The binder covered a largely hydrophobic surface of a BLUF domain-containing protein from Simiduia, formed by β-strands, adjoining loops and a helical region near the C-terminus, with charged residues around its edge.

The target sequence was: MPRLLMYTSDACALMEQDPQQMAAGLADIERTAKQRNAELDVCGVLIVDQGHFVQILEGSTRAIDALMNSILADNRHKNVNILMDEPIAAKSFKDWNMDVFLLDDHPDLPGEEIGHFRDAYLANEKPNGVELGRWIKRLIAHPDIRFRGNQ

The starting design, a 71-residue minibinder with three helices, was: MERERELAEMLIEIAKRYKRNRRRGLLRGRRGRFNRRNARLFARIVRKILRRLGIDDADEIAEEVYDMLMN

Computed backbone of the complex, before any changes:
């Protein structure tokens, strides 16, 4: 039975004080996490916002326990606080391979520009922001309604 | 963009699950609990993702998520 672990932590002082150290540390975390995920059949995401980390992991109890030991020993972050640690019926992050998701106000990411991507999304097919916002409010208000796209 | 939408939906579902489990007393024996600081961080993350998606009600939704985590 899969298990969900969610925790918060803070980037270490060196990474927080130096943007080049932050970028290098995050790249190293992503690289090692993706390799470890493949070996342990773990999925999830690392969300980064202003030096704060939120990590969500889904995997077997054995895999989560092994990762917990590594997480607690990792000196690239501090102040680990577990928010959820419980069995789940099915993985929700199946297609997420420990991707690092950056939310900083000034994302200097390589690749496509955010403006172009956002314009394509907003100009087109999917629910506009009003429709998506209305759907999310409905989802919040009705505890028994679930996303259709889960498995 | 597809990732932002999926992540926002999953985070909100996580908050709903946490509230449901707390109200049903199903958090027994678990180490994990939201405190005020961590709930604010979680809600801020939801707000930022919703703003990237162009959702006008992002602030309101994030406040509701915070309330789910704290009561």
């Amino acid at each position: 039975m899969p298990r969900l672990l969610m925790y918060t932590s803070d980037a270490c002082a060196l990474m927080e004080q130096d943007p080049q150290q932050m970028a290098a540390g995050l790249a190293d975390i992503e690289r090692t996490a993706k390799q470890r995920n493949a070996e342990l059949d773990v999925c999830g995401v690392l969300i980064v916002d202003q030096g704060h980390f939120v990590q969500i992991l889904e995997g077997s109890t054995r895999a989560i326990d092994a990762l917990m030991n590594s997480i607690l020993a990792d000196n690239r972050h501090k102040n680990v606080n577990i928010l959820m640690d419980e069995p789940i019926a099915a993985k929700s992050f199946k297609d997420w391979n420990m991707d690092v998701f950056l939310l900083d106000d000034h994302p200097d990411l390589p690749g496509e520009e955010i403006g172009h991507f956002r314009d394509a999304y907003l100009a087109n097919e999917k629910p506009n922001g009003v429709e998506l916002g209305r759907w999310i409010k409905r989802l919040i208000a009705h505890p028994d309604i679930r996303f259709r796209g889960n498995q | 963009m597809e990732r932002e939408r999926e992540l926002a939906e999953m985070l909100i579902e996580i908050a709903k699950r946490y509230k449901r489990n707390r109200r049903r007393g199903l958090l027994r024996g678990r180490r994990g609990r939201f405190n005020r600081r961590n709930a604010r961080l979680f809600a801020r993350i939801v707000r930022k993702i919703l703003r990237r998606l162009g959702i006008d009600d992002a602030d309101e939704i994030a406040e509701e998520v915070y309330d789910m985590l704290m009561n």

All structures and effects were computed, by comparing predicted complexes, and none was measured. Each candidate was built on the working design, the best found up to that point, and judged against it. Substituted positions belong to the binder, and their contact partners to the target.

The first candidate combined M10Y and R17P in helix 1, where Met10 had packed against Ser92 and Phe93, and Arg17 against Met84 and Glu86. The variant showed far poorer predicted binding. No reliable complex emerged, possibly because proline disrupted the helix.

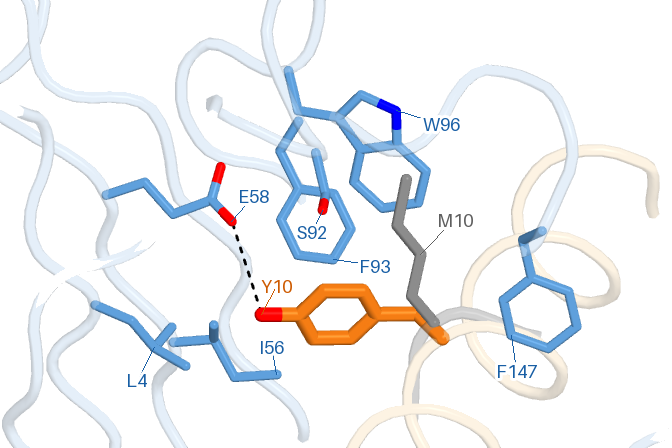
M10Y near target Ser92, Phe93 and Trp96, with the old side chain gray, the new one orange and target residues blue. Here and below, any dashes link polar atoms that lie close in one sampled model; some don't hold up in repeat predictions, and the text doesn't count them.

R30E changed a loop residue without a stable partner, and R52K a helix 2 arginine that touched Leu103 and hydrogen-bonded to the Leu102 backbone. The predicted affinity trailed that of the working design. Lys52 kept the packing but lost the bond, perhaps for want of arginine's reach.

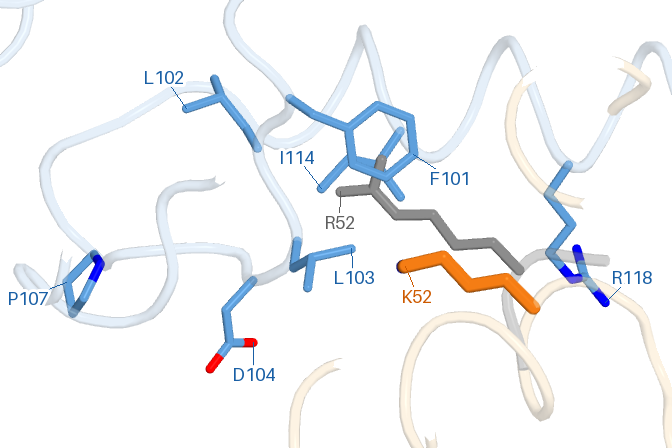
R52K beside target Leu102 and Leu103.

M1W replaced the terminal methionine on Tyr121, and I14E a helix 1 residue nestled among Met6, Ile56, Met84 and Phe93. Modelled affinity stood below that of the working design. Trp1 added Phe117, but Glu14 brought a carboxylate into a hydrophobic pocket near the target's Glu58, a likely penalty.

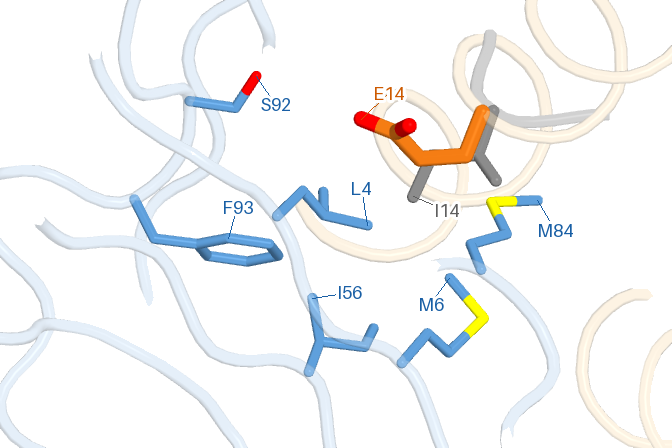
I14E among target Met6, Ile56, Met84 and Phe93.

L11V shortened a helix 1 contact with Ile47, while E60A removed a helix 3 salt bridge to Lys137. The prediction was much worse, with no dependable pose. Either loss could have contributed.

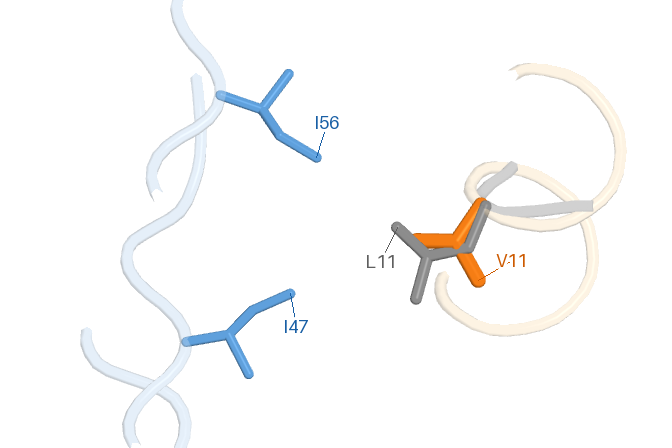
L11V near target Ile47 and Ile56, with the variant overlaid on the earlier pose.

M10D altered the methionine on Ser92 and Phe93, and F34M a loop residue against Met6 and Leu83. This candidate showed far weaker predicted binding. Its placement was uncertain, although aspartate would plausibly suit the aromatic patch badly.

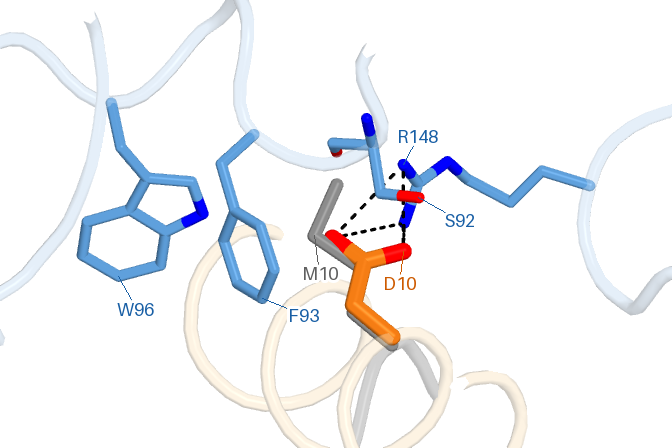
M10D near target Ser92, Phe93 and Trp96.

E13D shortened a helix 1 residue that grazed Leu139 and Ile145 through Phe147, while F34S removed the ring from Met6 and Leu83. The expected affinity fell far short of the working design's. Again no trustworthy pose accompanied the loss of Phe34, suggesting an anchoring role without isolating it.

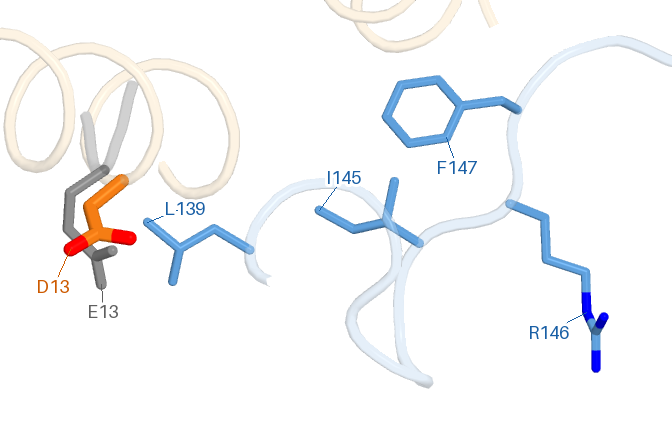
E13D near target Leu139, Ile145, Arg146 and Phe147.

In helix 2, R44Y replaced a salt-bridge partner of Asp49, and L53M a leucine against Leu132. Predicted affinity stood below that of the working design. The binder shifted and both new residues merely brushed their partners, so the lost charge pair and looser packing may each have mattered.

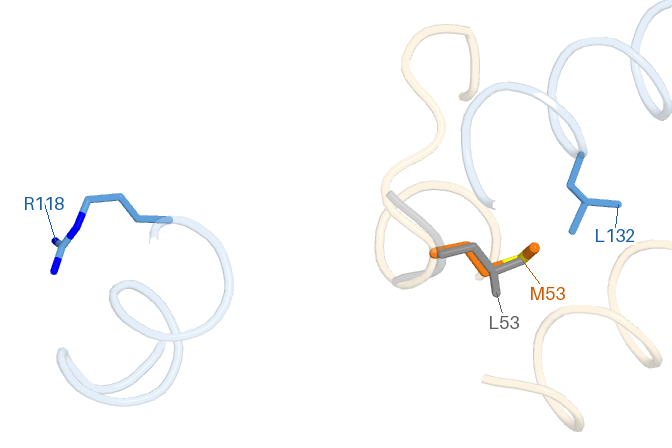
L53M near target Arg118 and Leu132.

I14L reshaped the residue among Met6, Ile56, Met84 and Phe93, and D57E lengthened a loop residue salt-bridged to Lys137. The prediction was better, and this candidate became the working design. Leu14 exchanged Met6 for Leu4, while the binder's Arg17 gained a salt bridge to Glu86. Glu57 still touched Lys137 but lost its bridge, making improved pocket fit the likelier, though unproven, explanation.

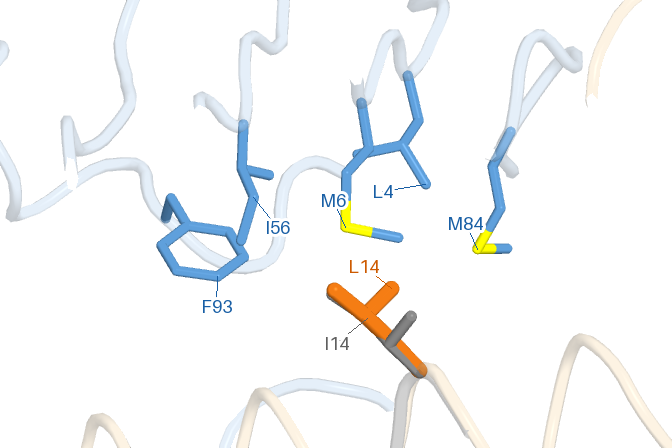
I14L among target Leu4, Met6, Ile56, Met84 and Phe93.

M1R changed the terminus, now on Pro127, and E6V a helix 1 glutamate that hydrogen-bonded to Trp96 and paired with Arg148. The variant showed much poorer predicted binding. Arg1 found no lasting partner and Val6 only packed against Trp96, so the missing polar bonds probably contributed.

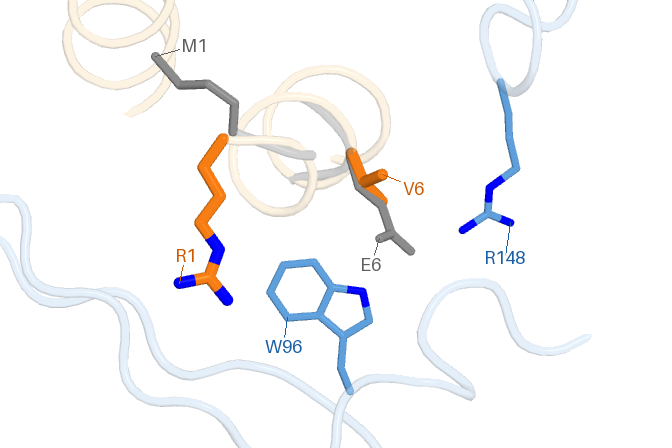
M1R and E6V with target Trp96 and Arg148, the old binder overlaid on the new pose.

R3N replaced a helix 1 arginine that engaged the Asp95 backbone, Trp96 and Asp99; I55L altered a loop contact with Leu132 and Gly133. The computed affinity trailed that of the working design. Asn3 retained only Trp96 and Leu55 traded Leu132 for Ile136, either of which could have been costly.

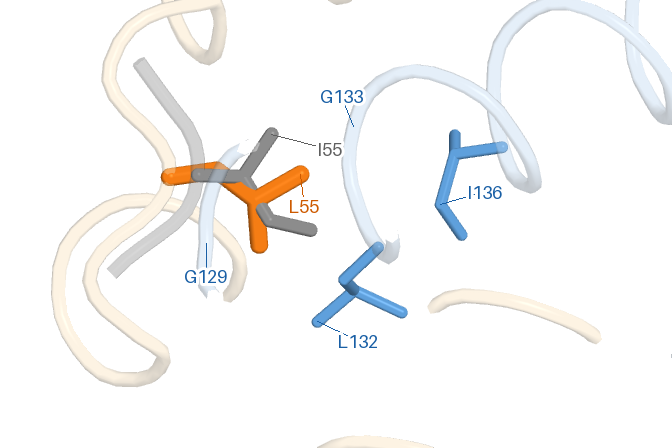
I55L near target Leu132, Gly133 and Ile136.

R17K changed the arginine engaging Met84, Glu86 and the Pro87 backbone, while L53F enlarged the residue on Leu132. Expected affinity lay below that of the working design. In a shifted pose, Lys17 merely touched Glu86 and Phe53 had no consistent partner, suggesting that conserving charge or hydrophobicity was insufficient.

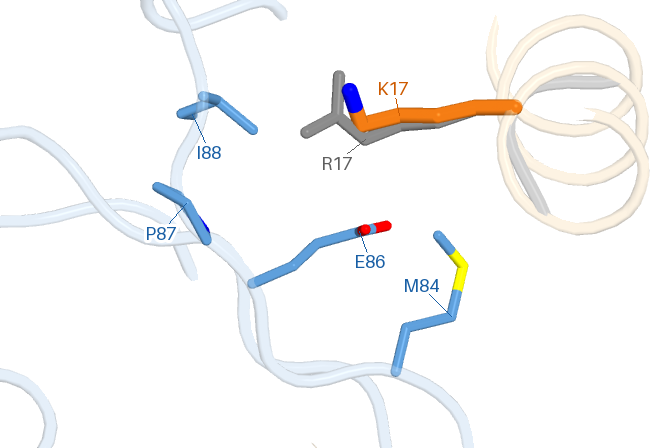
R17K near target Met84, Glu86 and Pro87, the old binder overlaid on the new pose.

R52Y replaced an arginine that bonded to the Leu102 and Leu103 backbone and touched Tyr121; L53I altered its neighbor on Leu132. The prediction was essentially unchanged, and the working design was kept. The binder moved, with Tyr52 grazing His106, Ile53 meeting Phe147 and helix 2 reaching Ile114. These new contacts may have offset the losses.

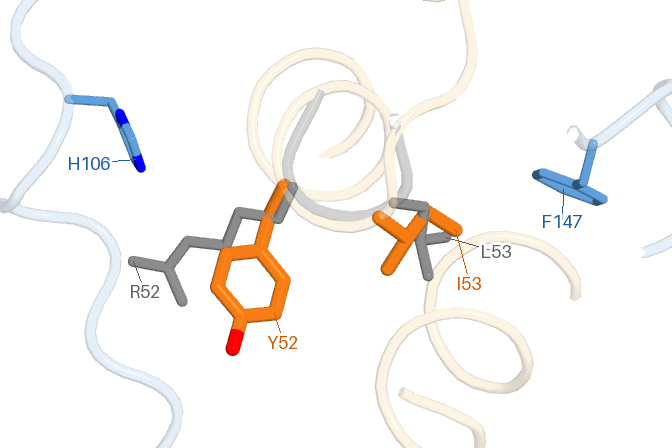
R52Y and L53I with target His106 and Phe147, the old binder overlaid on the new pose.

L11I and F42V put β-branched residues at helical positions contacting Ile47 and Met6, respectively. This candidate showed far poorer predicted binding. Val42 still met Met6, but Ile11 scarcely reached Ile47 and the pose moved, perhaps reflecting disturbed central packing.

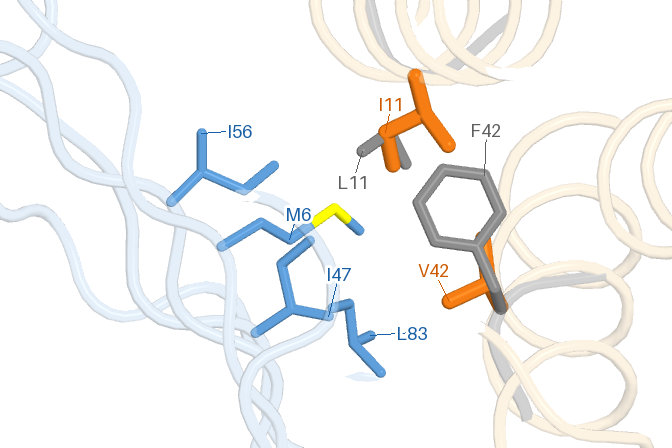
L11I and F42V near target Met6 and Ile47, the old binder overlaid on the new pose.

L14F enlarged the residue among Leu4, Ile56, Met84 and Phe93, and G32V added a side chain to a loop skimming Ile82 through Asp85. The modelled affinity fell far behind the working design's. Val32 made a backbone hydrogen bond with Ile82, but Phe14 and the binder's Arg17 both lost Met84, possibly through crowding.

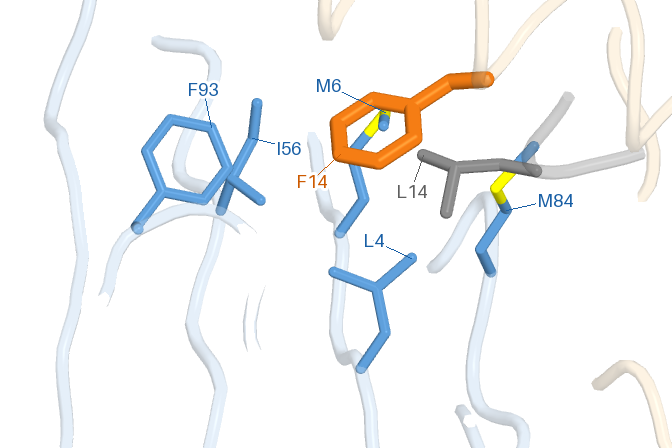
L14F among target Leu4, Met6, Ile56, Met84 and Phe93.

L11F and L41F enlarged the leucines on Ile47 and, in helix 2, on Thr8, His52 and Val54. Predicted affinity stood far below that of the working design. The rings added Ile56 and Phe53, respectively, while the binder's Ile49 lost Phe101. The contacts did not readily explain so large a decline.

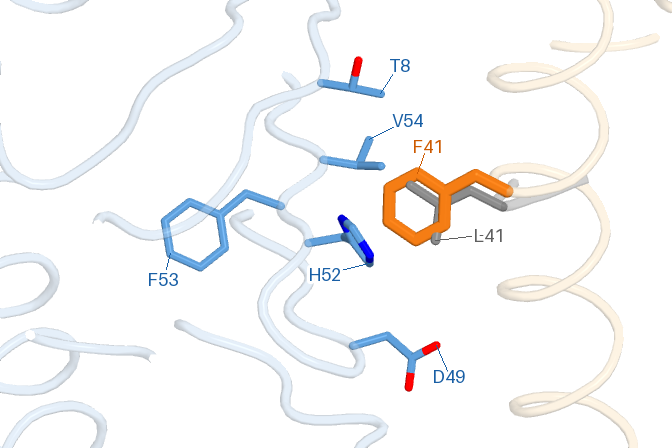
L41F near target Thr8, His52, Phe53 and Val54.

G32A added a methyl group beside Ile82 through Asp85, and I55V trimmed the residue on Leu132 and Gly133. The prediction was better, and both substitutions entered the working design. Ala32 packed against Met84, Val55 added Gly129, and the binder's Ile12 gained Ile136 and Leu139. Small side chains may have allowed closer seating, though neither was tested alone.

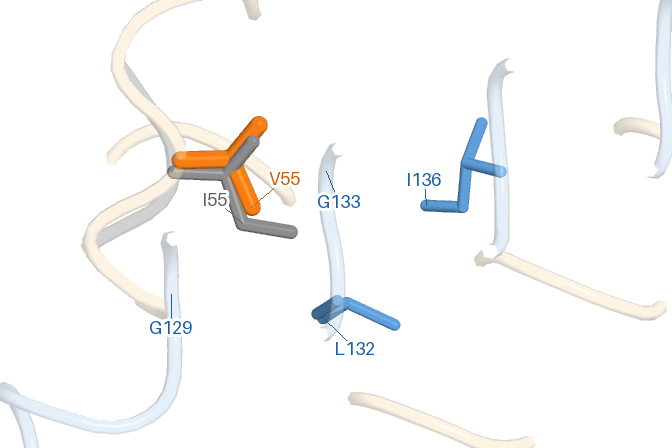
I55V near target Gly129, Leu132 and Gly133.

In helix 1, K16R replaced a lysine bonded to the backbone of Leu139, His142 and Ile145, and R17F the arginine on Met84 and Glu86. The variant showed poorer predicted binding. Arg16 added a backbone bond to Pro143 and Phe17 kept both contacts, though a ring probably suited acidic Glu86 less well.

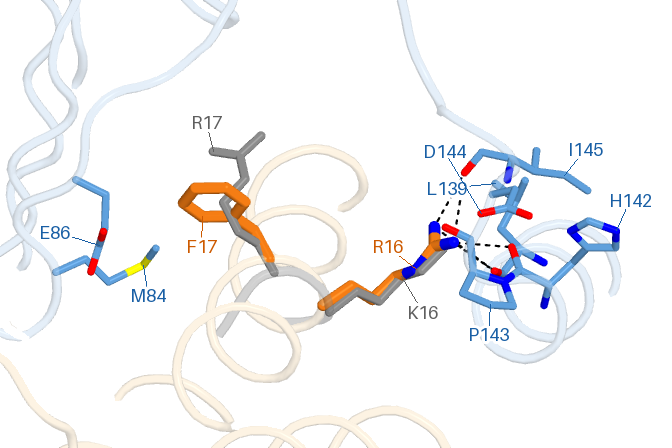
K16R and R17F near target Met84, Glu86, Leu139 and Pro143.

R3N, at a residue now touching only Trp96, accompanied R52F, at an arginine engaging Leu103, Tyr121 and Asp105. The computed affinity trailed the working design's by a wide margin. Asn3 kept Trp96, whereas Phe52 only grazed Arg118, apparently without the compensation seen with Tyr52.

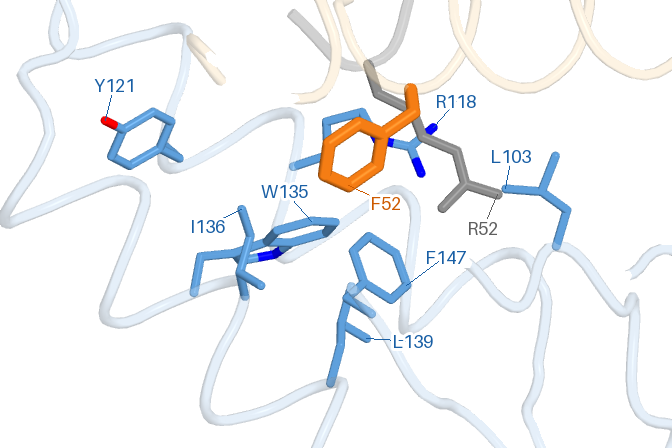
R52F near target Leu103, Arg118 and Tyr121.

M10K introduced a charge against Ser92, Phe93, Trp96 and Phe147, while R17E reversed one beside Met84 and Glu86. Expected affinity stood below that of the working design. Lys10 bonded to the Ser92 backbone but lost Phe147, and Glu17 lay near Glu86, where repulsion was likely.

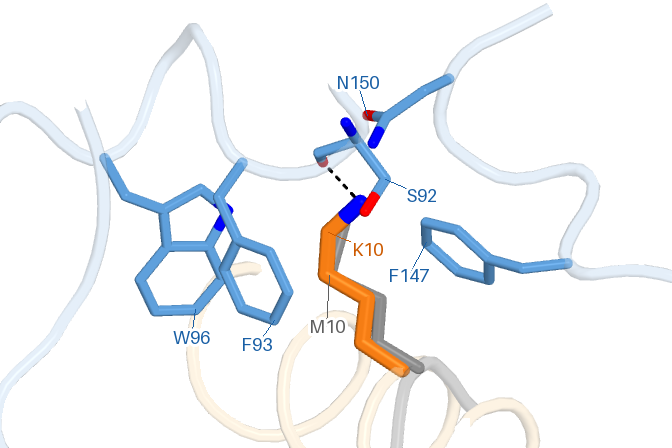
M10K near target Ser92, Phe93, Trp96 and Phe147.

The best design therefore carried I14L, G32A, I55V and D57E. It had a confidently modelled interface and far better predicted binding than the start.

Its sequence was: MERERELAEMLIELAKRYKRNRRRGLLRGRRARFNRRNARLFARIVRKILRRLGVDEADEIAEEVYDMLMN

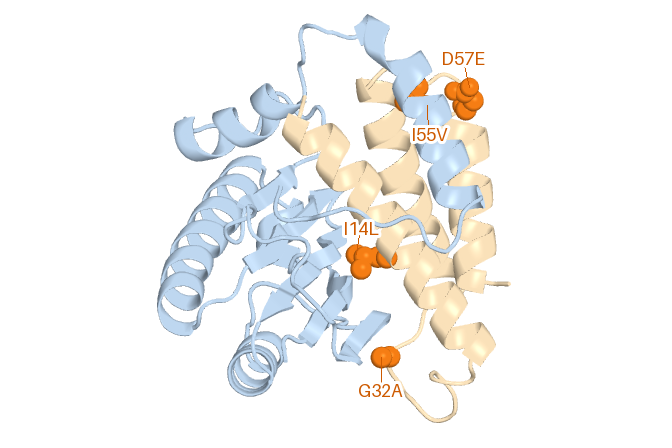
The final complex, with the target pale blue, the binder pale orange and the substituted side chains as orange spheres.

Within the limits of paired substitutions, the predictions favored closely fitted hydrophobic side chains at the binder's center: methionine at 10 against the target's aromatic patch, leucine at 11 and 41 on its strands, leucine at 14 in the Ile56 and Phe93 pocket, and phenylalanine at 34 and 42 over Met6. In the binder's loops, they favored compact Ala32 and Val55. At the rim, they favored keeping the binder's Glu6 by Trp96, Lys16 at the target backbone, Arg17 beside Glu86, Arg44 and Glu60 opposite Asp49 and Lys137, and Arg52 along Leu103 unless a new pose compensated. They disfavored charges at binder positions 10 and 14, rings at 10, 11, 14 and 41, β-branching at 11, proline within helix 1, and acidic residues facing the target's glutamates.